# Designing a minibinder for dipeptidase E

The binding site on dipeptidase E from Gammaproteobacteria poses a problem of mixed chemistry. It consists mostly of loops, where charged side chains and exposed backbone lie beside methionines and tyrosines. A binder must cover nonpolar surface while offering new partners to the polar groups it cuts off from water.

Target sequence: MTANILLLSASREGDTPYLEHAVKLIQPLCGQTRQWIFIPYAGVGMSYDDYLEKVRTGLTDLPITIKGIHEFSDPIQAIKDADGIFVGGGNTFQLLNELYRYDLIHLIKEQVAEGKPYVGWSAGSNIAGQSIRTTNDMPIVEPPSFTAIGLVPFQLNPHYSNYQAPGHNGETRAQRLFEFTQVDPITPIIAIQEGSALRLTANKLTLIGDKVGYLFQGEQQEVELPAGSDLSQYMNL

Starting minibinder, 79 residues: GEEEVKATFEKMYEAHKYQHLPELEVMRKLVDEYLNSDGKGDAKKLTRDLSVVTSDVGSQAEFSLDILEDEIDKYDKSR

Predicted starting complex, target first:
């Protein structure tokens, strides 16, 4: 079975329009597919209909139809019938909680393992990892578990940046990820900058985009992963 | 318009204010400067600056910014 997965760090790069940077990265996954299902559950503060329309507008150049999972009375069947899966950003805890509520975690993993393409951004990328323990988000709800979909066996950190606003006295991102490596020194974290993505195709994992990624694992802290590098070794944990 | 940009930013601010994030005050300053520019503000620069400030806060902040940027774009096109 050949996985077909794209994990985008962010919904936009710099000042580009919503999802515009992602269109060229998503298009190879569209192939012969016609209708994709969008999972909006991470969205807090916008209706799912409005979120769906925003995604449709951003991806208007792709040769696919996009339906929202919320438009179906049976979300399990909606995923089974879809040719591909989009999972949007927002709050990662909210996203995971809803995926458990509708019993979709194992289903999505099985469908993607059988070849159904998966594209996530932001929280939708975080949810594809081992667990949500390396999200940056506020835990506004308590999911039944932190265990995520597990399309990849490692932790992700999207939006990787050590930016600190003037007056910020807290920890940098690197310092926060260091803490995870102290609790779990074995599981790697792959951190990716806005505009970057991870692509898994035919068992090859590649860092996509112009920017470096970063590895955190055990005593390795913020080790640069060159743009374009083959990260397939992290699939064999 | 301007009112929608202000209302959208204030909703974002209220959702996060009790975290006492200095990022929120930087963002308020950026938005205020843009709106008080007598129609001469650079919407793309504002979008870039806001994206930099929110990158550390994560996916939930990016989602809020995506909503705000829609209103900024509408305002910029209407003036």

All structures, and all verdicts on whether an edit helps, harms or preserves binding, are computed rather than measured. Each round edits the incumbent, the best design so far, and is compared with it. Edited residues always belong to the binder.

## Round 1: Lys44→Arg + Arg48→Lys

Q: Where does Lys44→Arg + Arg48→Lys land relative to the incumbent?

A: On par, by prediction, so the starting design stays. In binder helix 3, position 48 gives up its salt bridge to target Asp15 and rests against target Gly14. Arg44 meets that aspartate more fully than the lysine does, while binder Thr47 loses touch with it. The gains and losses may cancel.

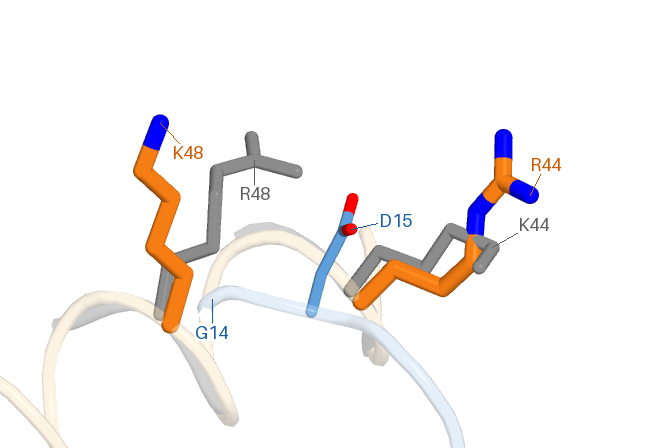
Arg48→Lys + Lys44→Arg, with old side chains in gray, new ones in orange, and target Gly14 and Asp15 in blue. Only one of the repeated predictions is pictured each time, with dashes for its possible hydrogen bonds; the description keeps to bonds found in a majority of the models.

## Round 2: Phe63→Ile

Q: How would you characterise the impact of Phe63→Ile on the bound state?

A: The modelled bound state is stabilised, and the variant becomes the incumbent. Both side chains reach from helix 4 into a pocket formed by target Gly43, Met46, Tyr51 and Gly90. Binder Asp66 gains contact with target Lys54, while binder Gln60 and Glu62 lose hydrogen bonds to target Asn91 and His159, respectively. The pocket apparently needs no aromatic ring, though these contacts do not explain the gain.

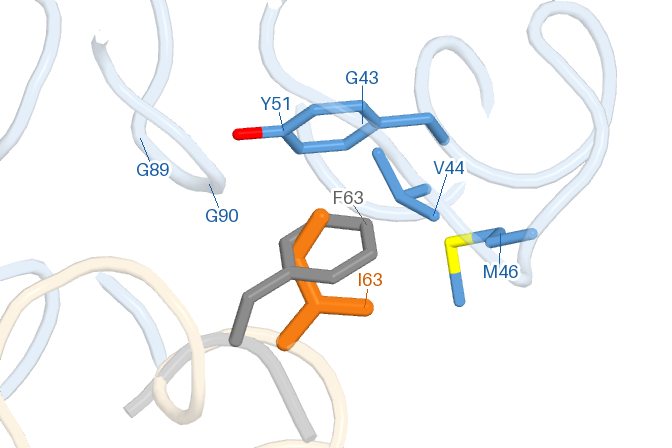
Phe63→Ile among target Gly43, Met46, Tyr51 and Gly90.

## Round 3: Gln60→Ser + Ile63→Phe + Glu69→Ile

Q: Evaluate Gln60→Ser + Ile63→Phe + Glu69→Ile: better binder, worse binder, or equivalent?

A: A better predicted binder, and all three helix 4 edits carry forward. Ser60 keeps the backbone hydrogen bonds to target Gly90 and Asp137, drops glutamine's bond to target Met138, and nestles against target Asn91. Phe63 returns to the same pocket. Ile69 still touches target Arg12, without the salt bridge. Binder Ser59 and Glu62 both gain hydrogen bonds to target His159. A smaller residue at 60 may let the helix settle better, but no edit is isolated here.

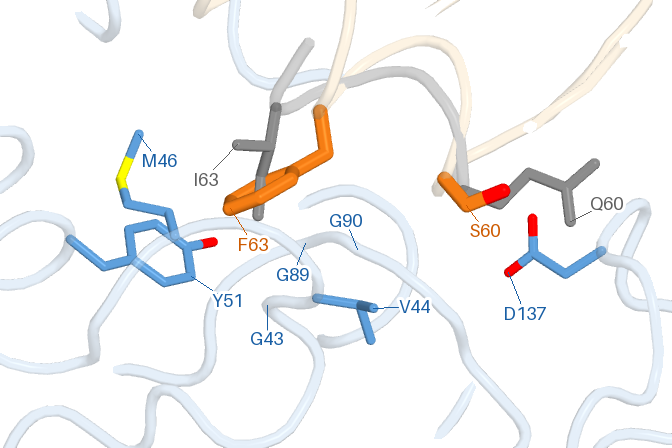
Ile63→Phe + Gln60→Ser beside target Met46, Tyr51, Gly90 and Asp137.

## Round 4: Asp56→Pro + Ile69→Val

Q: Does Asp56→Pro + Ile69→Val weaken or strengthen binding to the target?

A: It strengthens predicted binding, giving a new incumbent. Near the end of helix 3, Pro56 retains the backbone hydrogen bond to target Arg173 and adds contact with target Tyr163. Val69 largely withdraws from target Arg12, which now bonds to binder Ser51. Binder Ser55 trades its hydrogen bond to target Ser161 for bonds to target Glu194 and the His159 backbone. Proline's nonpolar ring plausibly suits the tyrosine, although either edit could contribute.

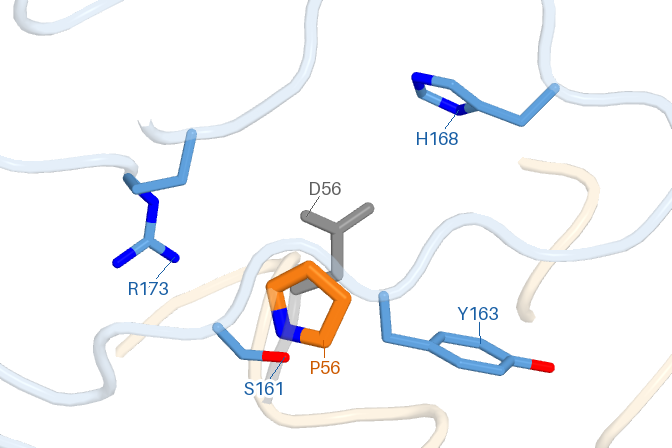
Asp56→Pro near target Ser161, Tyr163, His168 and Arg173.

## Round 5: Ser51→Tyr

Q: How does Ser51→Tyr change binding?

A: It erodes predicted binding and is dropped. The serine, in helix 3, hydrogen-bonds to target Arg12 and the Gly14 backbone. Tyrosine makes neither bond and leans on the arginine instead. Binder Asp66 also loses its salt bridge to that arginine and its backbone bond to target Lys54. The bulky ring probably disturbs this polar cluster.

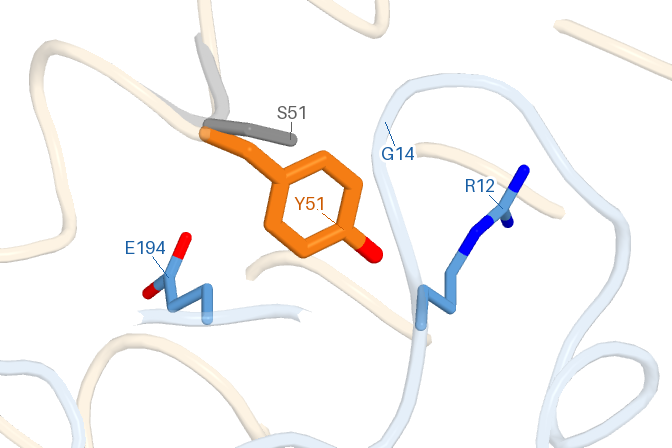
Ser51→Tyr with target Arg12, Gly14 and Glu194.

## Round 6: Ser60→Arg + Glu62→Val + Phe63→Arg

Q: Where does Ser60→Arg + Glu62→Val + Phe63→Arg land relative to the incumbent?

A: Far below it in the prediction, so the incumbent holds. The variant cannot be placed reliably, leaving its contacts unknown. In the incumbent, Ser60 lies against target Asn91, Glu62 bonds to target Ser11, Ser122 and His159, and Phe63 fills its pocket. Long, charged arginines may fit poorly in such close quarters, but the blame cannot be apportioned.

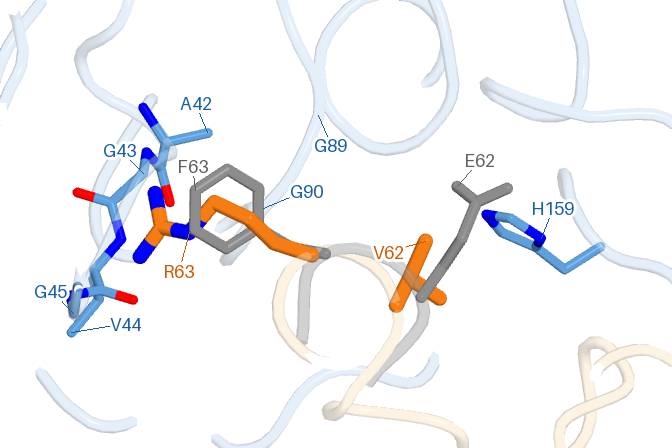
Phe63→Arg + Glu62→Val laid onto the incumbent's pose, near target Gly43, Gly90 and His159.

## Round 7: Gln19→Glu + Ser51→Ala

Q: What is the impact of Gln19→Glu + Ser51→Ala on the bound state?

A: Its computed stability is essentially unaltered, and neither edit is kept. Position 19, in a binder loop, touches target Met138 either way. Ala51 forfeits serine's hydrogen bonds to target Arg12 and Gly14, while binder Val69 gains contact with the arginine. Those bonds seem dispensable, which suggests that tyrosine's trouble in round 5 is its size.

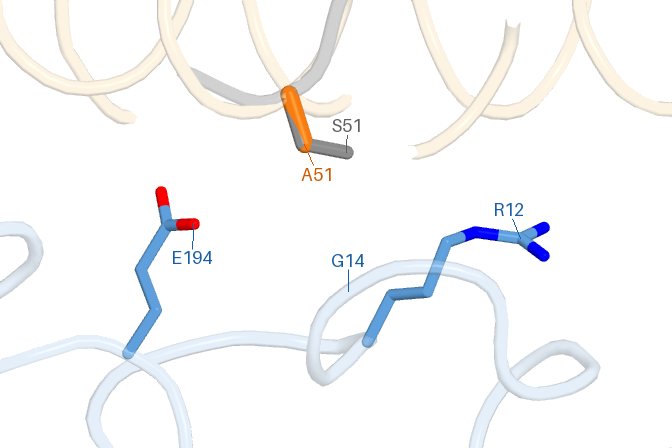
Ser51→Ala beside target Arg12, Gly14 and Glu194.

## Round 8: Asp66→Asn

Q: Evaluate Asp66→Asn: better binder, worse binder, or equivalent?

A: Equivalent as modelled, so Asp66 stays in helix 4. Asparagine preserves the hydrogen bond to target Ser11 and the contact with target Tyr18. A hydrogen bond replaces the salt bridge to target Arg12, and the backbone bond to target Lys54 disappears. Binder Glu62 gains a bond to the target Arg12 backbone and no longer sits close to target Glu194. Shape and polarity may matter more than charge at 66.

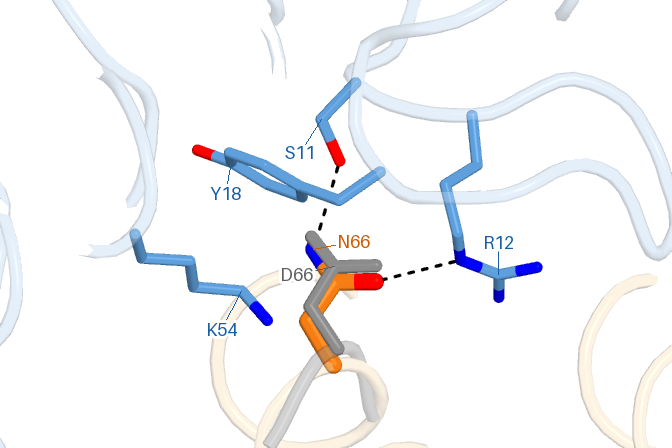
Asp66→Asn among target Ser11, Arg12, Tyr18 and Lys54.

## Round 9: Arg48→His + Asp66→Met + Ile67→Ala

Q: Does Arg48→His + Asp66→Met + Ile67→Ala weaken or strengthen binding?

A: It greatly weakens predicted binding and is discarded. His48 loses the salt bridge to target Asp15. Met66 touches target Tyr18, Met46 and Lys54 but abandons the polar links to target Ser11 and Arg12. Ala67 loses isoleucine's contact with target Met46. The added nonpolar contact apparently cannot repay these combined losses.

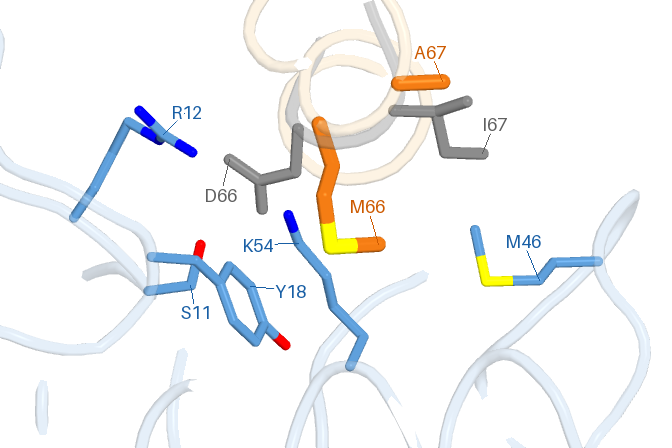
Asp66→Met + Ile67→Ala with target Ser11, Arg12, Tyr18, Met46 and Lys54.

## Round 10: Val52→Ile

Q: Briefly, how does Val52→Ile change binding?

A: It leaves predicted binding about as is, and Val52 stays. Both side chains reach from helix 3 to target Tyr163. The extra carbon finds no new partner, which may be why it adds nothing evident.

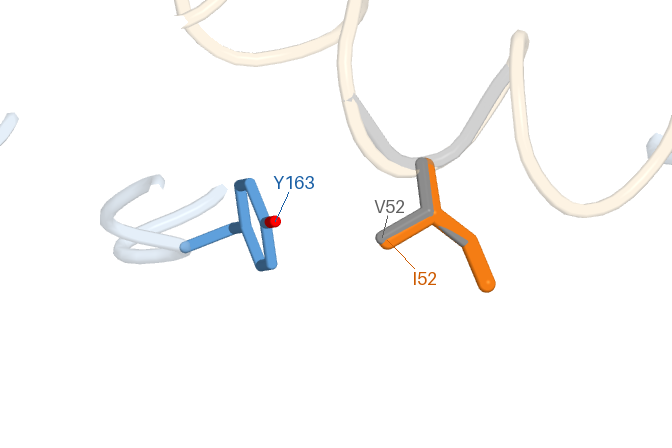
Val52→Ile next to target Tyr163.

## Round 11: Ser55→Thr + Phe63→Lys

Q: Where does Ser55→Thr + Phe63→Lys land relative to the incumbent?

A: Far below it in computed binding, so both edits are dropped. Thr55 keeps the hydrogen bond to target Glu194 but loses those to target His159 and Arg173. Lys63 bonds to the backbone of target Val44 and still touches Met46, yet leaves the rest of the pocket. Binder Ser51 and Glu62 also lose bonds, to target Arg12 and His159 respectively. A charge in place of the pocket's nonpolar occupant is a likely cost, and threonine's added methyl may be another.

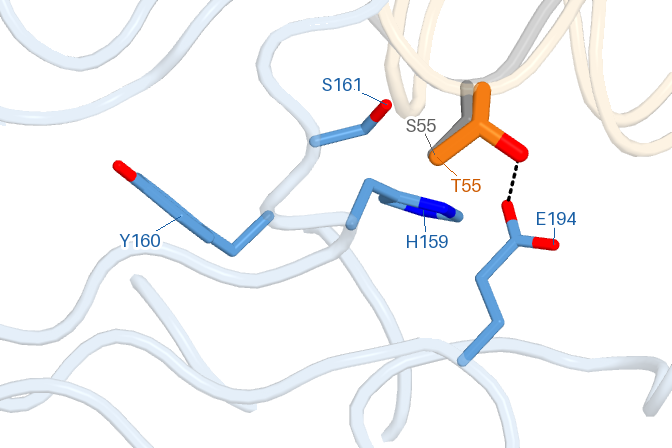
Ser55→Thr among target His159, Tyr160, Ser161 and Glu194.

## Round 12: Val57→Met + Glu62→Ser

Q: How would you characterise the impact of Val57→Met + Glu62→Ser on the bound state?

A: The bound state is predicted to be stabilised, and this variant takes over as incumbent. Met57, at the end of helix 3, only grazes the target, as valine does. Ser62 gives up glutamate's hydrogen bonds to target Ser11, Ser122 and His159, but also removes a negative charge from beside target Glu194. Relief from repulsion, and from the cost of burying a charge, may outweigh those bonds. A contribution from Met57 cannot be excluded.

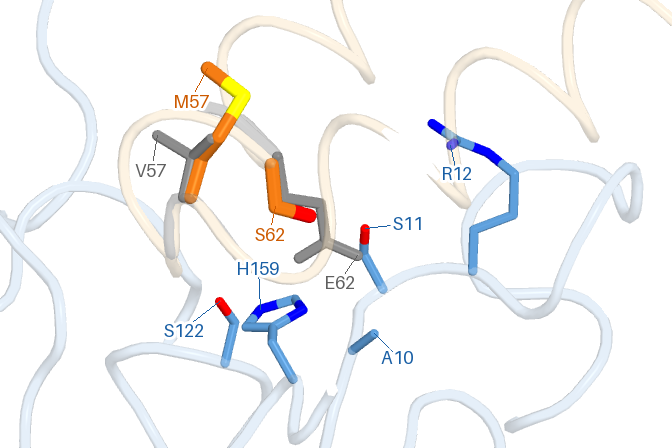
Glu62→Ser + Val57→Met, shown with target Ser11, Ser122 and His159.

## Round 13: Val53→Ala

Q: Evaluate Val53→Ala: better binder, worse binder, or equivalent?

A: A worse predicted binder, so Val53 stays in helix 3. Valine rests against target Tyr163, which alanine scarcely reaches. Binder Glu23 gains contact with that ring, and binder Ser55 exchanges its bonds to target His159 and Glu194 for one to Ser161. The branched side chain probably both covers the tyrosine and helps position the helix.

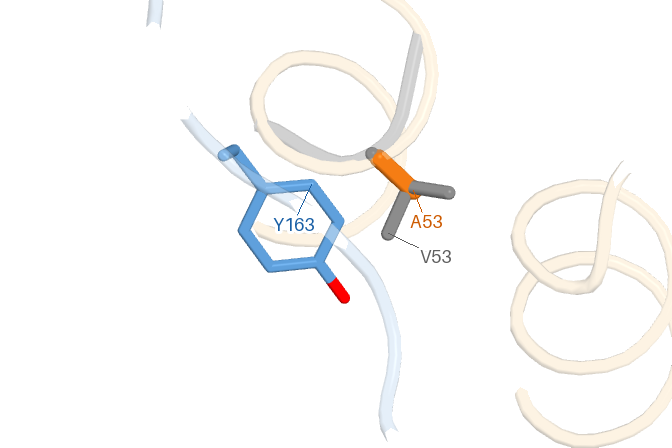
Val53→Ala next to target Tyr163.

## Round 14: Pro22→Val + Ile67→Asn

Q: Does Pro22→Val + Ile67→Asn weaken or strengthen binding?

A: Neither; predicted binding is steady, and the incumbent remains. In helix 2, Val22 meets target Gly167 and His168 as proline does. Asn67 only brushes target Met46. Binder Lys11 gains a hydrogen bond to the target Gly45 backbone, while binder Glu23 leaves target Ala165. Isoleucine's contact at 67 thus seems expendable, at least in this pairing.

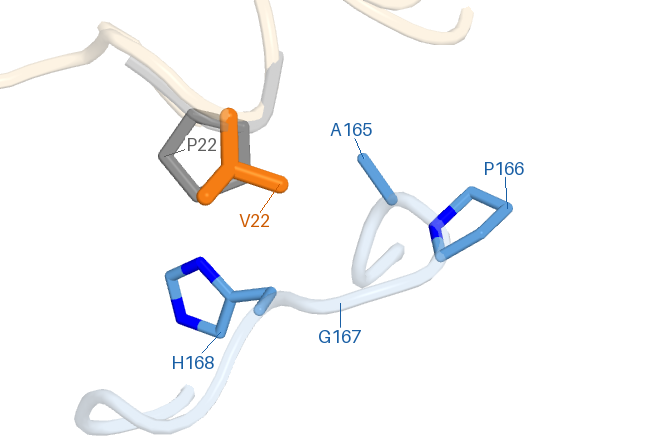
Pro22→Val along target Ala165, Pro166, Gly167 and His168.

## Round 15: Glu23→Arg + Val52→Leu + Ile67→Pro

Q: In short, how does Glu23→Arg + Val52→Leu + Ile67→Pro change binding?

A: It severely erodes expected binding and is rejected. No trustworthy bound arrangement emerges. The original residues hydrogen-bond to target His168, touch target Tyr163 and touch target Met46, respectively. Proline within helix 4 could break its backbone hydrogen bonding, and reversing the charge at 23 could spoil the histidine contact, but neither idea is tested alone.

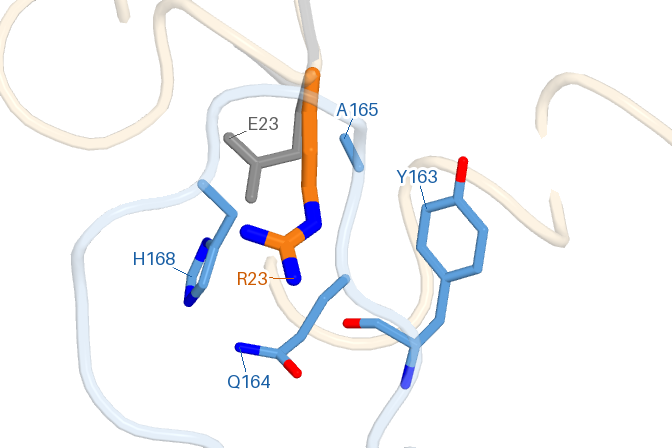
Glu23→Arg laid onto the incumbent's pose, near target Tyr163, Ala165 and His168.

## Round 16: Gly58→His + Asp66→Tyr

Q: Where does Gly58→His + Asp66→Tyr land relative to the incumbent?

A: Far below it, by prediction, and neither edit carries forward. The modelled placement is too uncertain to read contacts from. In the incumbent, Gly58 links helices 3 and 4, skimming target Asn136, Asp137, His159 and Arg173, while Asp66 bonds to target Ser11 and Arg12. A ring could crowd either site, and the turn may need glycine's flexibility.

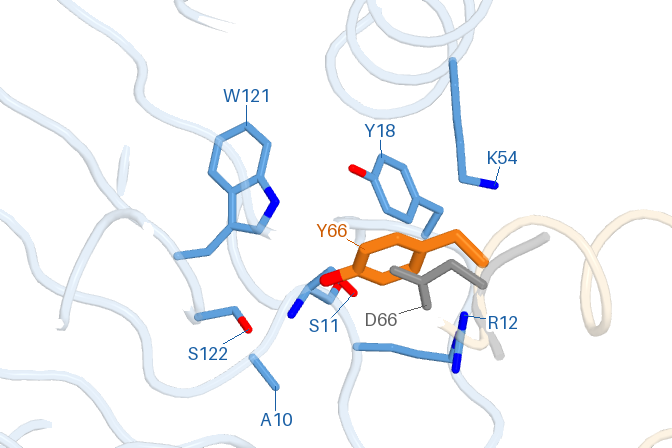
Asp66→Tyr laid onto the incumbent's pose, among target Ser11, Arg12, Tyr18 and Lys54.

## Round 17: Val52→Glu + Ser60→Ala + Val69→Phe

Q: What does Val52→Glu + Ser60→Ala + Val69→Phe do to the bound state?

A: The modelled bound state is destabilised, so the incumbent stands. Glu52 still meets target Tyr163, Ala60 preserves serine's contacts, and Phe69 lies against target Arg12. Binder Ser51 loses its bond to target Gly14, but round 7 tolerates that loss. The contacts offer no clear explanation.

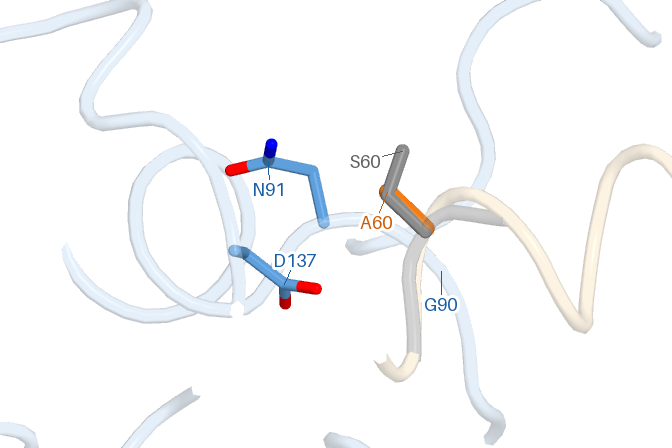
Ser60→Ala beside target Gly90, Asn91 and Asp137.

## The resulting design

The round 12 variant is the best overall and is predicted to bind far better than the start. Its net edits are Asp56→Pro + Val57→Met + Gln60→Ser + Glu62→Ser + Glu69→Val, and its interface is modelled with confidence.

Final sequence: GEEEVKATFEKMYEAHKYQHLPELEVMRKLVDEYLNSDGKGDAKKLTRDLSVVTSPMGSSASFSLDILVDEIDKYDKSR

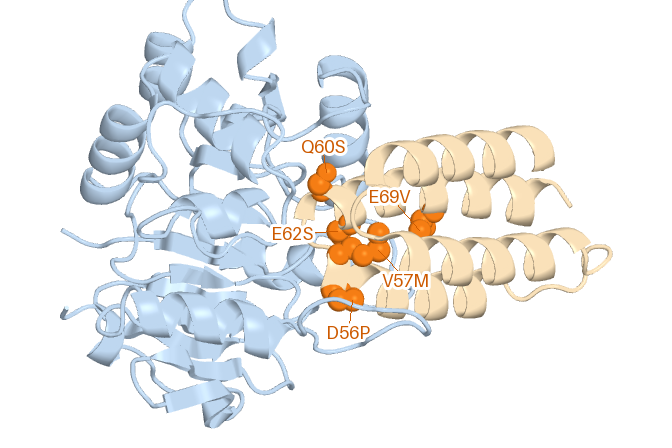
The whole final complex, with the target pale blue, the binder pale orange, and side chains that differ from the start as orange spheres.

## What this target wants from a binder

The predictions favor an interface carried by binder helices 3 and 4, with two nonpolar anchors. Position 63 suits Phe or Ile in the pocket by target Met46 and Tyr51, with Ile ahead in the only direct comparison. Binder Val52, Val53 and Pro56 cover target Tyr163. Isoleucine serves equally at 52, whereas alanine falls short at 53.

Around these anchors, the predictions favor compact residues. Binder Ser55 bonds to target His159 and Glu194, binder Ser59 to target Ser122, and the backbone at 60 to target Gly90 and Asp137. Position 51 accepts Ser or Ala, and 66 accepts Asp or Asn facing target Ser11 and Arg12. Salt bridges join binder Arg48 to target Asp15 and binder Asp70 to target Lys54, though neither is tested alone.

The predictions argue against bulk at 51. With less certainty, because the evidence comes from combined edits, they also discourage positive charge at 60 or 63, large side chains at 58 or 66, proline within helix 4, and an acid at 62 beside target Glu194.